Client: What surface does this binder cover?

Consultant: A mostly helical patch of the organic hydroperoxide resistance transcriptional regulator, where aromatic and aliphatic side chains mix with polar and charged ones.

Client: The target sequence is: MALESKSVSTQLSFALYGAANRMVRLHKPFLEPLGLTFPQYLVILALLEGAPLSVGELGARLDMDTGTITPLVKRLEVAGFVTRKRDPADERRVLVDLTSRGRALEAKVRGISGKIKTACQLTDRGLDDLRRTLEALAHPADE

The starting 70-residue minibinder is: DDDDDDDEIEFEAEMFVRRAKREFGLDDDETERLRRIAEEQAEDAKKDPDARIMMRMHQKLFMRLARALQ

Backbone model:
Amino acid sequence: MALESKSVSTQLSFALYGAANRMVRLHKPFLEPLGLTFPQYLVILALLEGAPLSVGELGARLDMDTGTITPLVKRLEVAGFVTRKRDPADERRVLVDLTSRGRALEAKVRGISGKIKTACQLTDRGLDDLRRTLEALAHPADE
Amino acid sequence: DDDDDDDEIEFEAEMFVRRAKREFGLDDDETERLRRIAEEQAEDAKKDPDARIMMRMHQKLFMRLARALQ
């Protein structure tokens, strides 16, 4: 069919958009028992890699502006997973750290990646190759 | 929590599809494929403000990647 001459770049962009949506949906059954939404899970992961982080640092890591990251962190604070406190060295910065309850999630949160790998084997065996391709697209050797 | 928020979420999804179609010259099949996914995300976003964050991030991802690959 000659209709497939519409660009490979368009088809790849569709596949990536669909896969991203599917990845979020695949995480839901593992996150719901923990009381976490997917963006909250991403914040927890970032803090487990190194806390405390300022609200601004969390936003930069997650590609979220201030209007997005601030309410997300407040919901985590209300849920009891993080604290927020003013940076004594710079009163314009708010530092976010895990509570004991948030740290107690570590094993279950870190284990979700294995569960996702198992779930994805049902649809695509080339996931590691795809990951390497996606990383090359995100970090191109060019400009 | 009310119908106005749901209408805004649906509008965001439709505007994303229209921008993508216009900017990348999508044909009707491609546009419908994109719309189906965008509408799934909109339905999730109506239930959960955090899901609305994911909808916007994925739309931004699509636009960024499609531009980079053009």

What do the outcomes rest on?

Consultant: Structures and outcomes alike are computed, not measured, with each effect reflecting how a predicted interface is rated. Each round is compared with the parent, the best design so far.

Client: Does the Glu40→Asp/Ala66→Met variant hold the target more tightly?

Consultant: Yes, its predicted grip tightens. In binder helix 3, Ala66 only grazes target Ser13, whereas the longer methionine rests against Thr10 and Ser13. In helix 2, position 40 trades a hydrogen bond to target Asn21 for one from its backbone to Arg25. Either replacement could be responsible, and both carry forward.

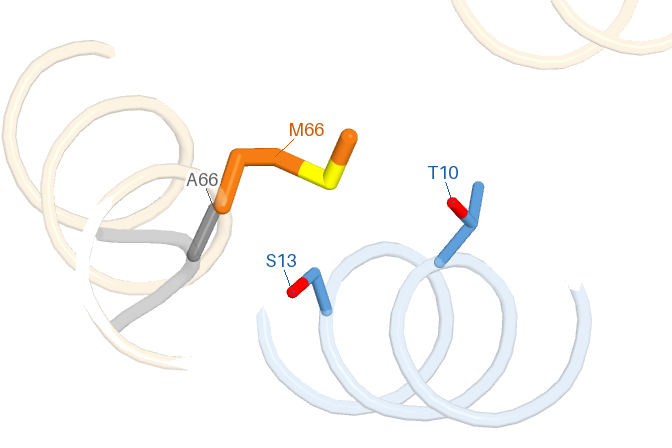
Ala66→Met beside target Thr10 and Ser13, with the old side chain gray, the new one orange and target residues blue. Here and below, any dashes link polar atoms that lie close in one sampled model; a bond that most other predictions lack is treated as absent in the text.

Client: Gain, loss or no change from Phe16→Trp/Phe24→Trp?

Consultant: A predicted loss, so the parent stays. Both sit in binder helix 1. Either ring at 16 meets target Tyr17, while position 24 has no lasting target contact in either form. The bulkier rings may fit poorly, but their effects cannot be separated.

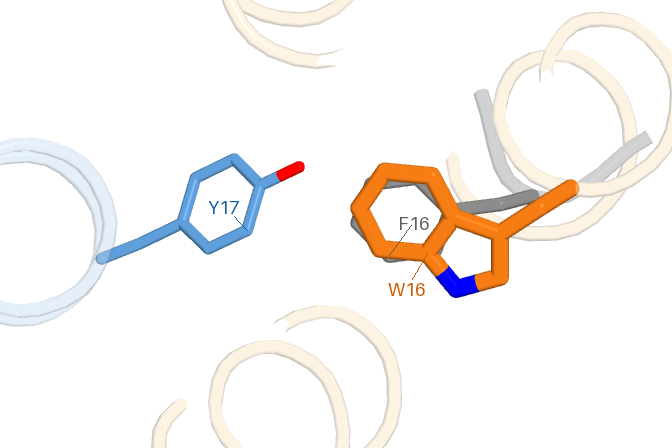
Phe16→Trp beside target Tyr17.

Client: Does Gln59→Ile reduce affinity?

Consultant: No, predicted affinity is steady, and the parent stays. Both side chains at this helix 3 position only brush target Tyr17, so the added hydrophobicity apparently finds little use.

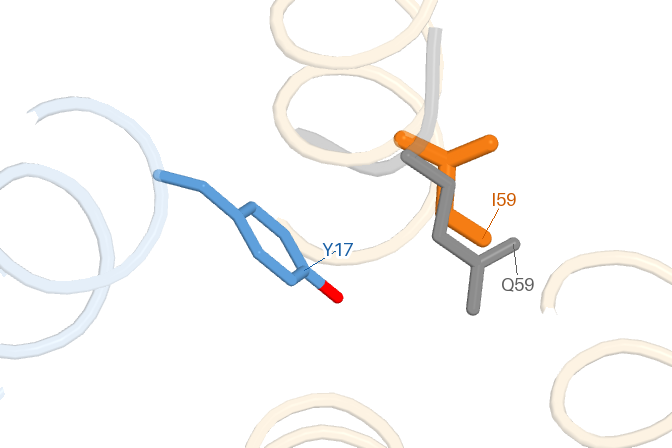
Gln59→Ile beside target Tyr17.

Client: Would one anticipate weaker binding from Lys47→Glu?

Consultant: No, better binding is predicted. Lys47, in binder helix 2, puts a positive charge near target Lys28. Glutamate turns that likely repulsion into a salt bridge, and the replacement joins the parent.

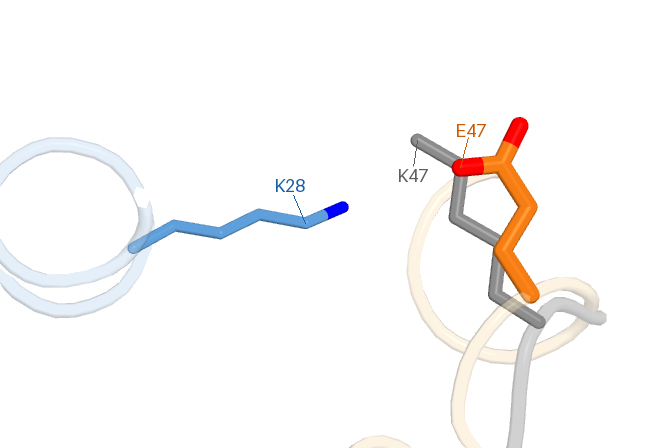
Lys47→Glu beside target Lys28.

Client: What does Phe16→Leu/Gln59→Trp do to affinity?

Consultant: Reduces it, by prediction, so neither is kept. Binder Trp59 gains packing against target Tyr17, but Leu16 loses the contact phenylalanine makes there. The new ring may be a poor substitute for the old.

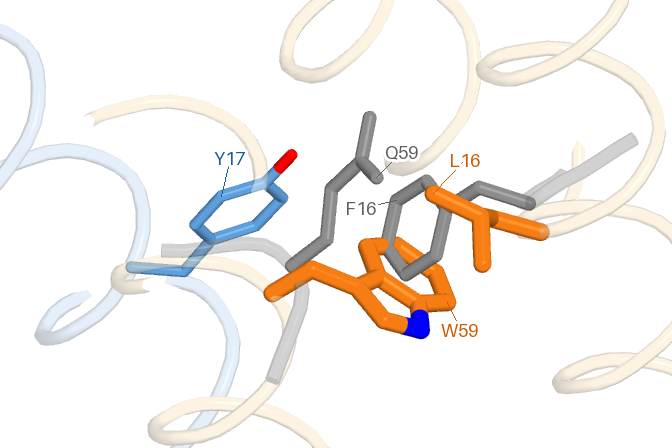
Gln59→Trp and Phe16→Leu beside target Tyr17.

Client: Is Met54→Val/His58→Leu likely to make the binder stickier?

Consultant: No, it is predicted to be about as sticky, and the parent stays. In helix 3, valine keeps methionine's contacts with target Val24, Phe38 and Pro39. Leucine still covers target Tyr17 and Ala20, exchanging histidine's hydrogen bond to Asn21 for packing against Asn21 and Val24, perhaps an even trade.

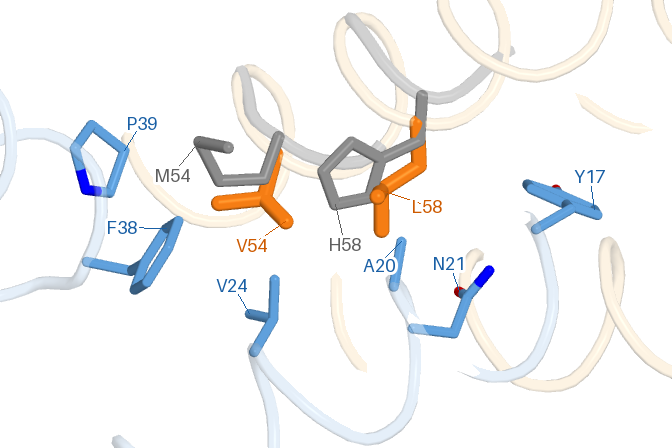
His58→Leu and Met54→Val among target Tyr17, Ala20, Asn21, Val24, Phe38 and Pro39.

Client: Does the Asp40→Gln/His58→Tyr variant hold on more tightly?

Consultant: No, its modelled grip loosens, and it is dropped. The parent's Asp40 now forms a salt bridge with target Arg25, which neutral glutamine loses. Tyrosine keeps histidine's contacts and also reaches target Val24, so the lost charge pair is a plausible cause, though not an isolated one.

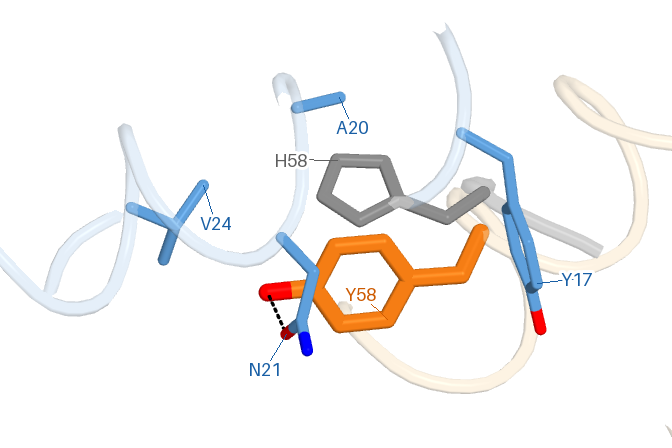
His58→Tyr among target Tyr17, Ala20, Asn21 and Val24.

Client: Gain, loss or no change from Asp40→Val/Ile53→Gly?

Consultant: A large predicted loss, so neither is kept. Valine touches target Arg25 but cannot pair with its charge. Ile53, in binder helix 3, nestles against target Pro39, Met64, Thr68 and Leu72; glycine gives up nearly all of that and may also destabilize the helix.

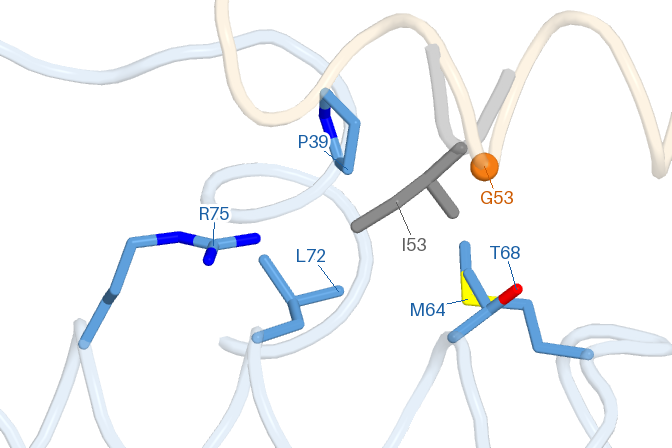
Ile53→Gly among target Pro39, Met64, Thr68, Leu72 and Arg75.

Client: Does Leu61→Glu reduce affinity?

Consultant: No, computed affinity is steady, and the parent stays. Leu61, in binder helix 3, only skims target Leu16 and Ala20, leaving little packing to lose. Glutamate lies near the similarly charged target Asp63, yet shows no clear cost.

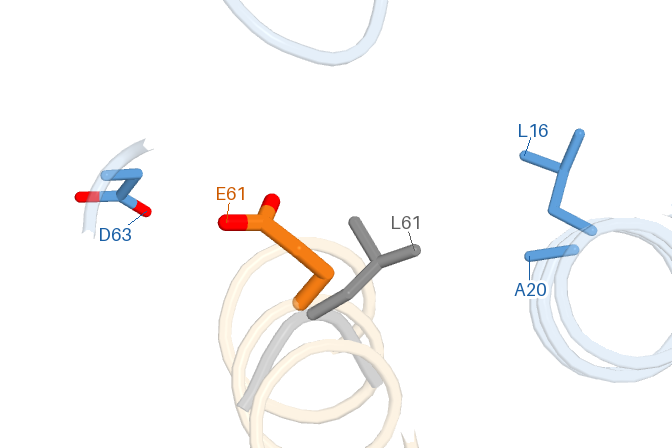
Leu61→Glu near target Leu16, Ala20 and Asp63.

Client: Would one expect Arg33→Ala/Leu61→Arg to bind less well than the parent?

Consultant: No, better binding is expected, and both carry forward. Binder Arg61 forms a salt bridge with target Asp63, while Ala33, in helix 2, keeps arginine's contact with target Phe14. The new charge pair is a tempting explanation, but hydrogen bonds around target Asn21 also rearrange, and neither replacement appears alone.

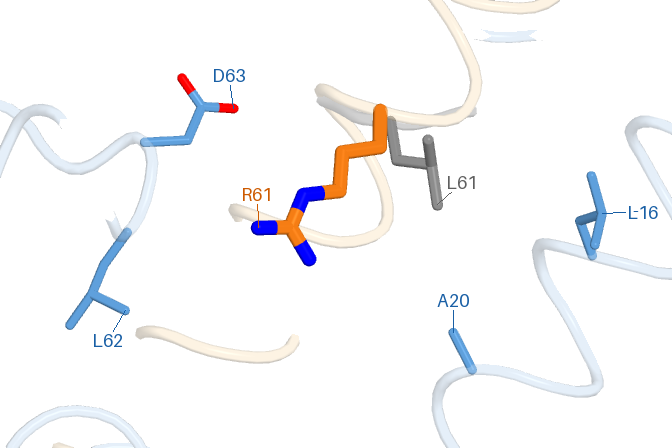
Leu61→Arg near target Leu16, Ala20, Leu62 and Asp63.

Client: What does Glu47→Arg/Met66→Phe do to affinity?

Consultant: Reduces it in the prediction, so the parent stays. Arginine forfeits the salt bridge to target Lys28. Phenylalanine extends methionine's contact with target Ser13 to Ser9 and Thr10, apparently without making up the difference.

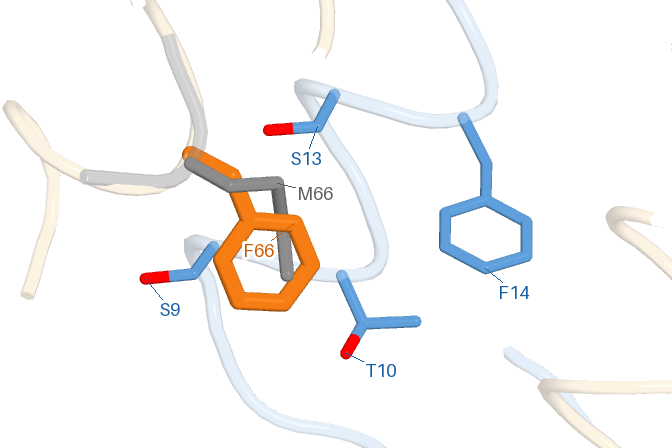
Met66→Phe beside target Ser9, Thr10, Ser13 and Phe14.

Client: Is Glu47→Trp likely to make the binder stickier?

Consultant: No, it is predicted to be far less sticky, and is dropped. Tryptophan loses the bridge to target Lys28 and finds no stable contact in return, suggesting that this position needs negative charge more than bulk.

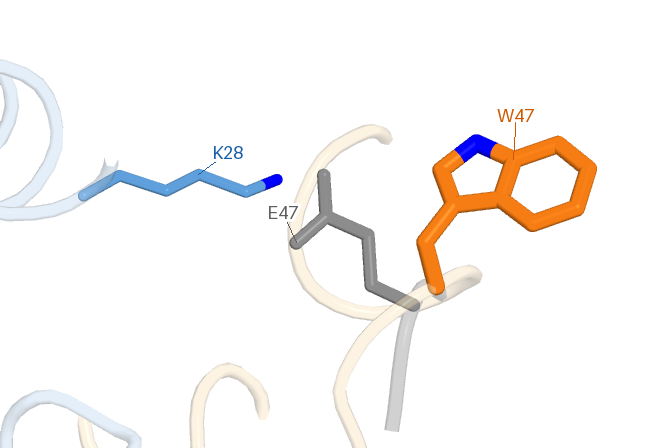
Glu47→Trp near target Lys28.

Client: Does the Met57→Leu variant hold on more tightly?

Consultant: No, its predicted grip stays similar, and methionine remains. This helix 3 side chain shifts from target Met64 to neighboring Asp63, apparently a comparable way of resting against that loop.

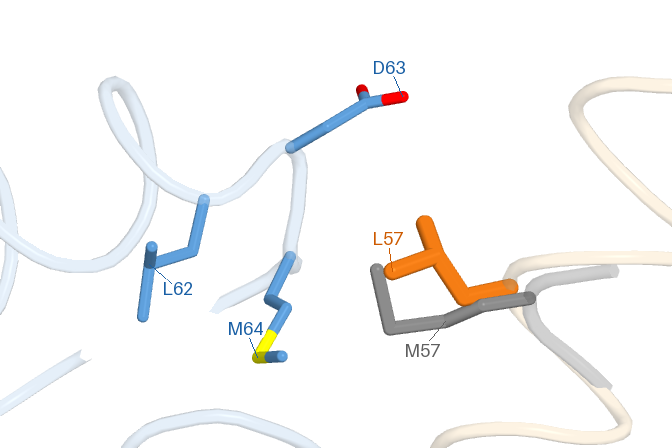
Met57→Leu beside target Leu62, Asp63 and Met64.

Client: Gain, loss or no change from Leu34→Tyr/Arg64→Tyr?

Consultant: A large computed loss, so neither is kept. In binder helix 2, Tyr34 retains leucine's contacts with target Phe14 and Tyr17 and adds hydrogen bonds to the backbone of Thr10 and Phe14. In helix 3, Tyr64 touches target Pro140 but abandons arginine's salt bridge to Asp63. Lost charge pairing or crowding at 34 could outweigh the new bonds.

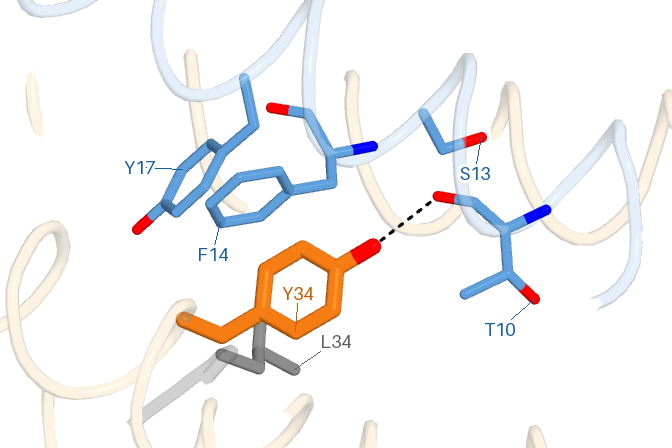
Leu34→Tyr among target Thr10, Ser13, Phe14 and Tyr17.

Client: Does Phe16→Tyr reduce affinity?

Consultant: Yes, predicted affinity falls sharply, so phenylalanine stays. The ring still meets target Tyr17 and even gains a hydrogen bond to it, so its own contacts do not explain the drop. The hydroxyl may disturb nearby polar groups: binder Gln41 rearranges its hydrogen bonds, and binder Asp44 loses one to target Asn21.

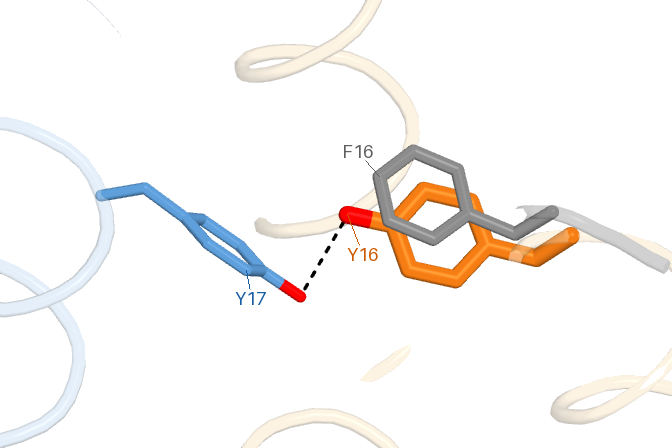
Phe16→Tyr beside target Tyr17.

Client: Would one anticipate weaker binding from Ile53→Thr?

Consultant: Yes, weaker binding is predicted, and the parent stays. Isoleucine here sits against target Thr68, whereas threonine only grazes Thr68 and Arg75. As with glycine, a smaller, less hydrophobic residue seems to fill this spot poorly.

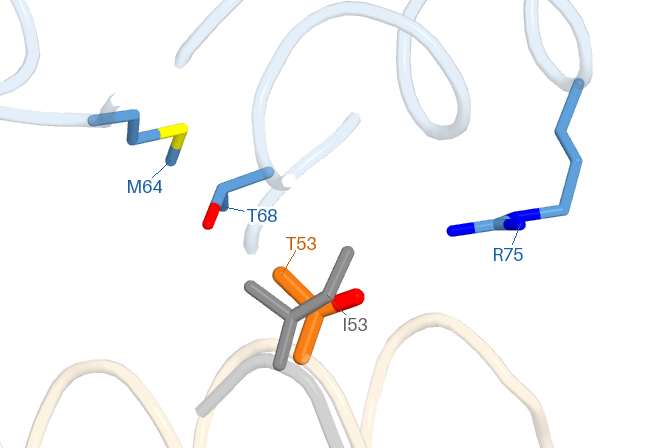
Ile53→Thr near target Met64, Thr68 and Arg75.

Client: What does Glu47→Trp/Asp50→Asn do to affinity?

Consultant: Greatly reduces it, by prediction, so neither is kept. Tryptophan again loses the bridge to target Lys28. In binder helix 3, Asn50 keeps aspartate's contacts with target Thr37 and Pro39, but loses the hydrogen bond to Gln40 and swaps the Arg75 salt bridge for a hydrogen bond. Since Glu47→Trp alone is already very costly, asparagine's share is unclear.

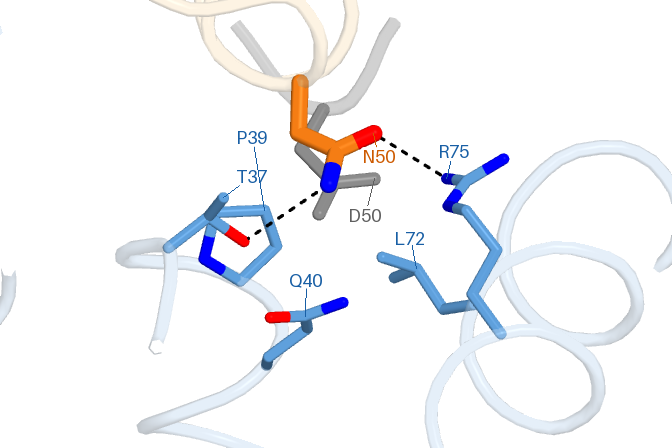
Asp50→Asn among target Thr37, Pro39, Gln40, Leu72 and Arg75.

Client: Which design comes out best?

Consultant: The one carrying Arg33→Ala/Glu40→Asp/Lys47→Glu/Leu61→Arg/Ala66→Met. It is predicted to bind far better than the start, with a confidently modelled interface.

Its sequence is: DDDDDDDEIEFEAEMFVRRAKREFGLDDDETEALRRIAEDQAEDAKEDPDARIMMRMHQKRFMRLMRALQ

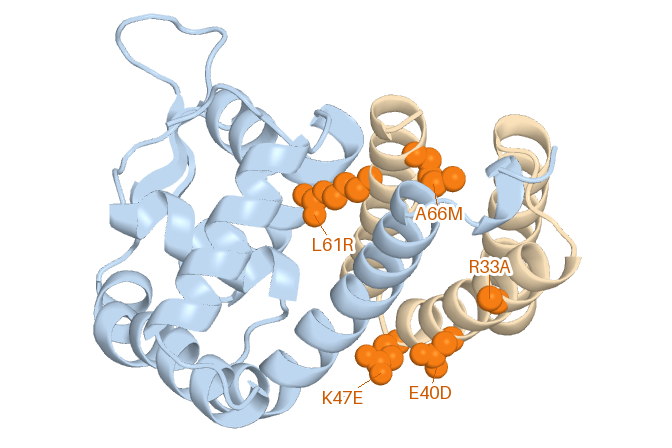
The final complex, with the target pale blue, the binder pale orange and side chains that differ from the start as orange spheres.

Client: What does this target want from a binder?

Consultant: The predictions favor matched charges around a hydrophobic center. Binder Asp40 and Asp44 pair with target Arg25, binder Glu47 with target Lys28, and binder Asp50 with target Arg75, while binder Lys60, Arg61 and Arg64 gather at target Asp63. Of these, Glu47 has the clearest support from single replacements.

For packing, they favor binder Phe16 against target Tyr17 and binder Ile53 against target Thr68. Binder Leu34, Ile37, His58 and Phe62 also surround target Tyr17, and binder Met66 covers target Ser13. Binder positions 54, 57, 58 and 59 tolerate the aliphatic replacements tried.

They disfavor designs that give up salt bridges, shrink binder position 53 or alter the ring at 16, even when extra contacts or hydrogen bonds come in exchange.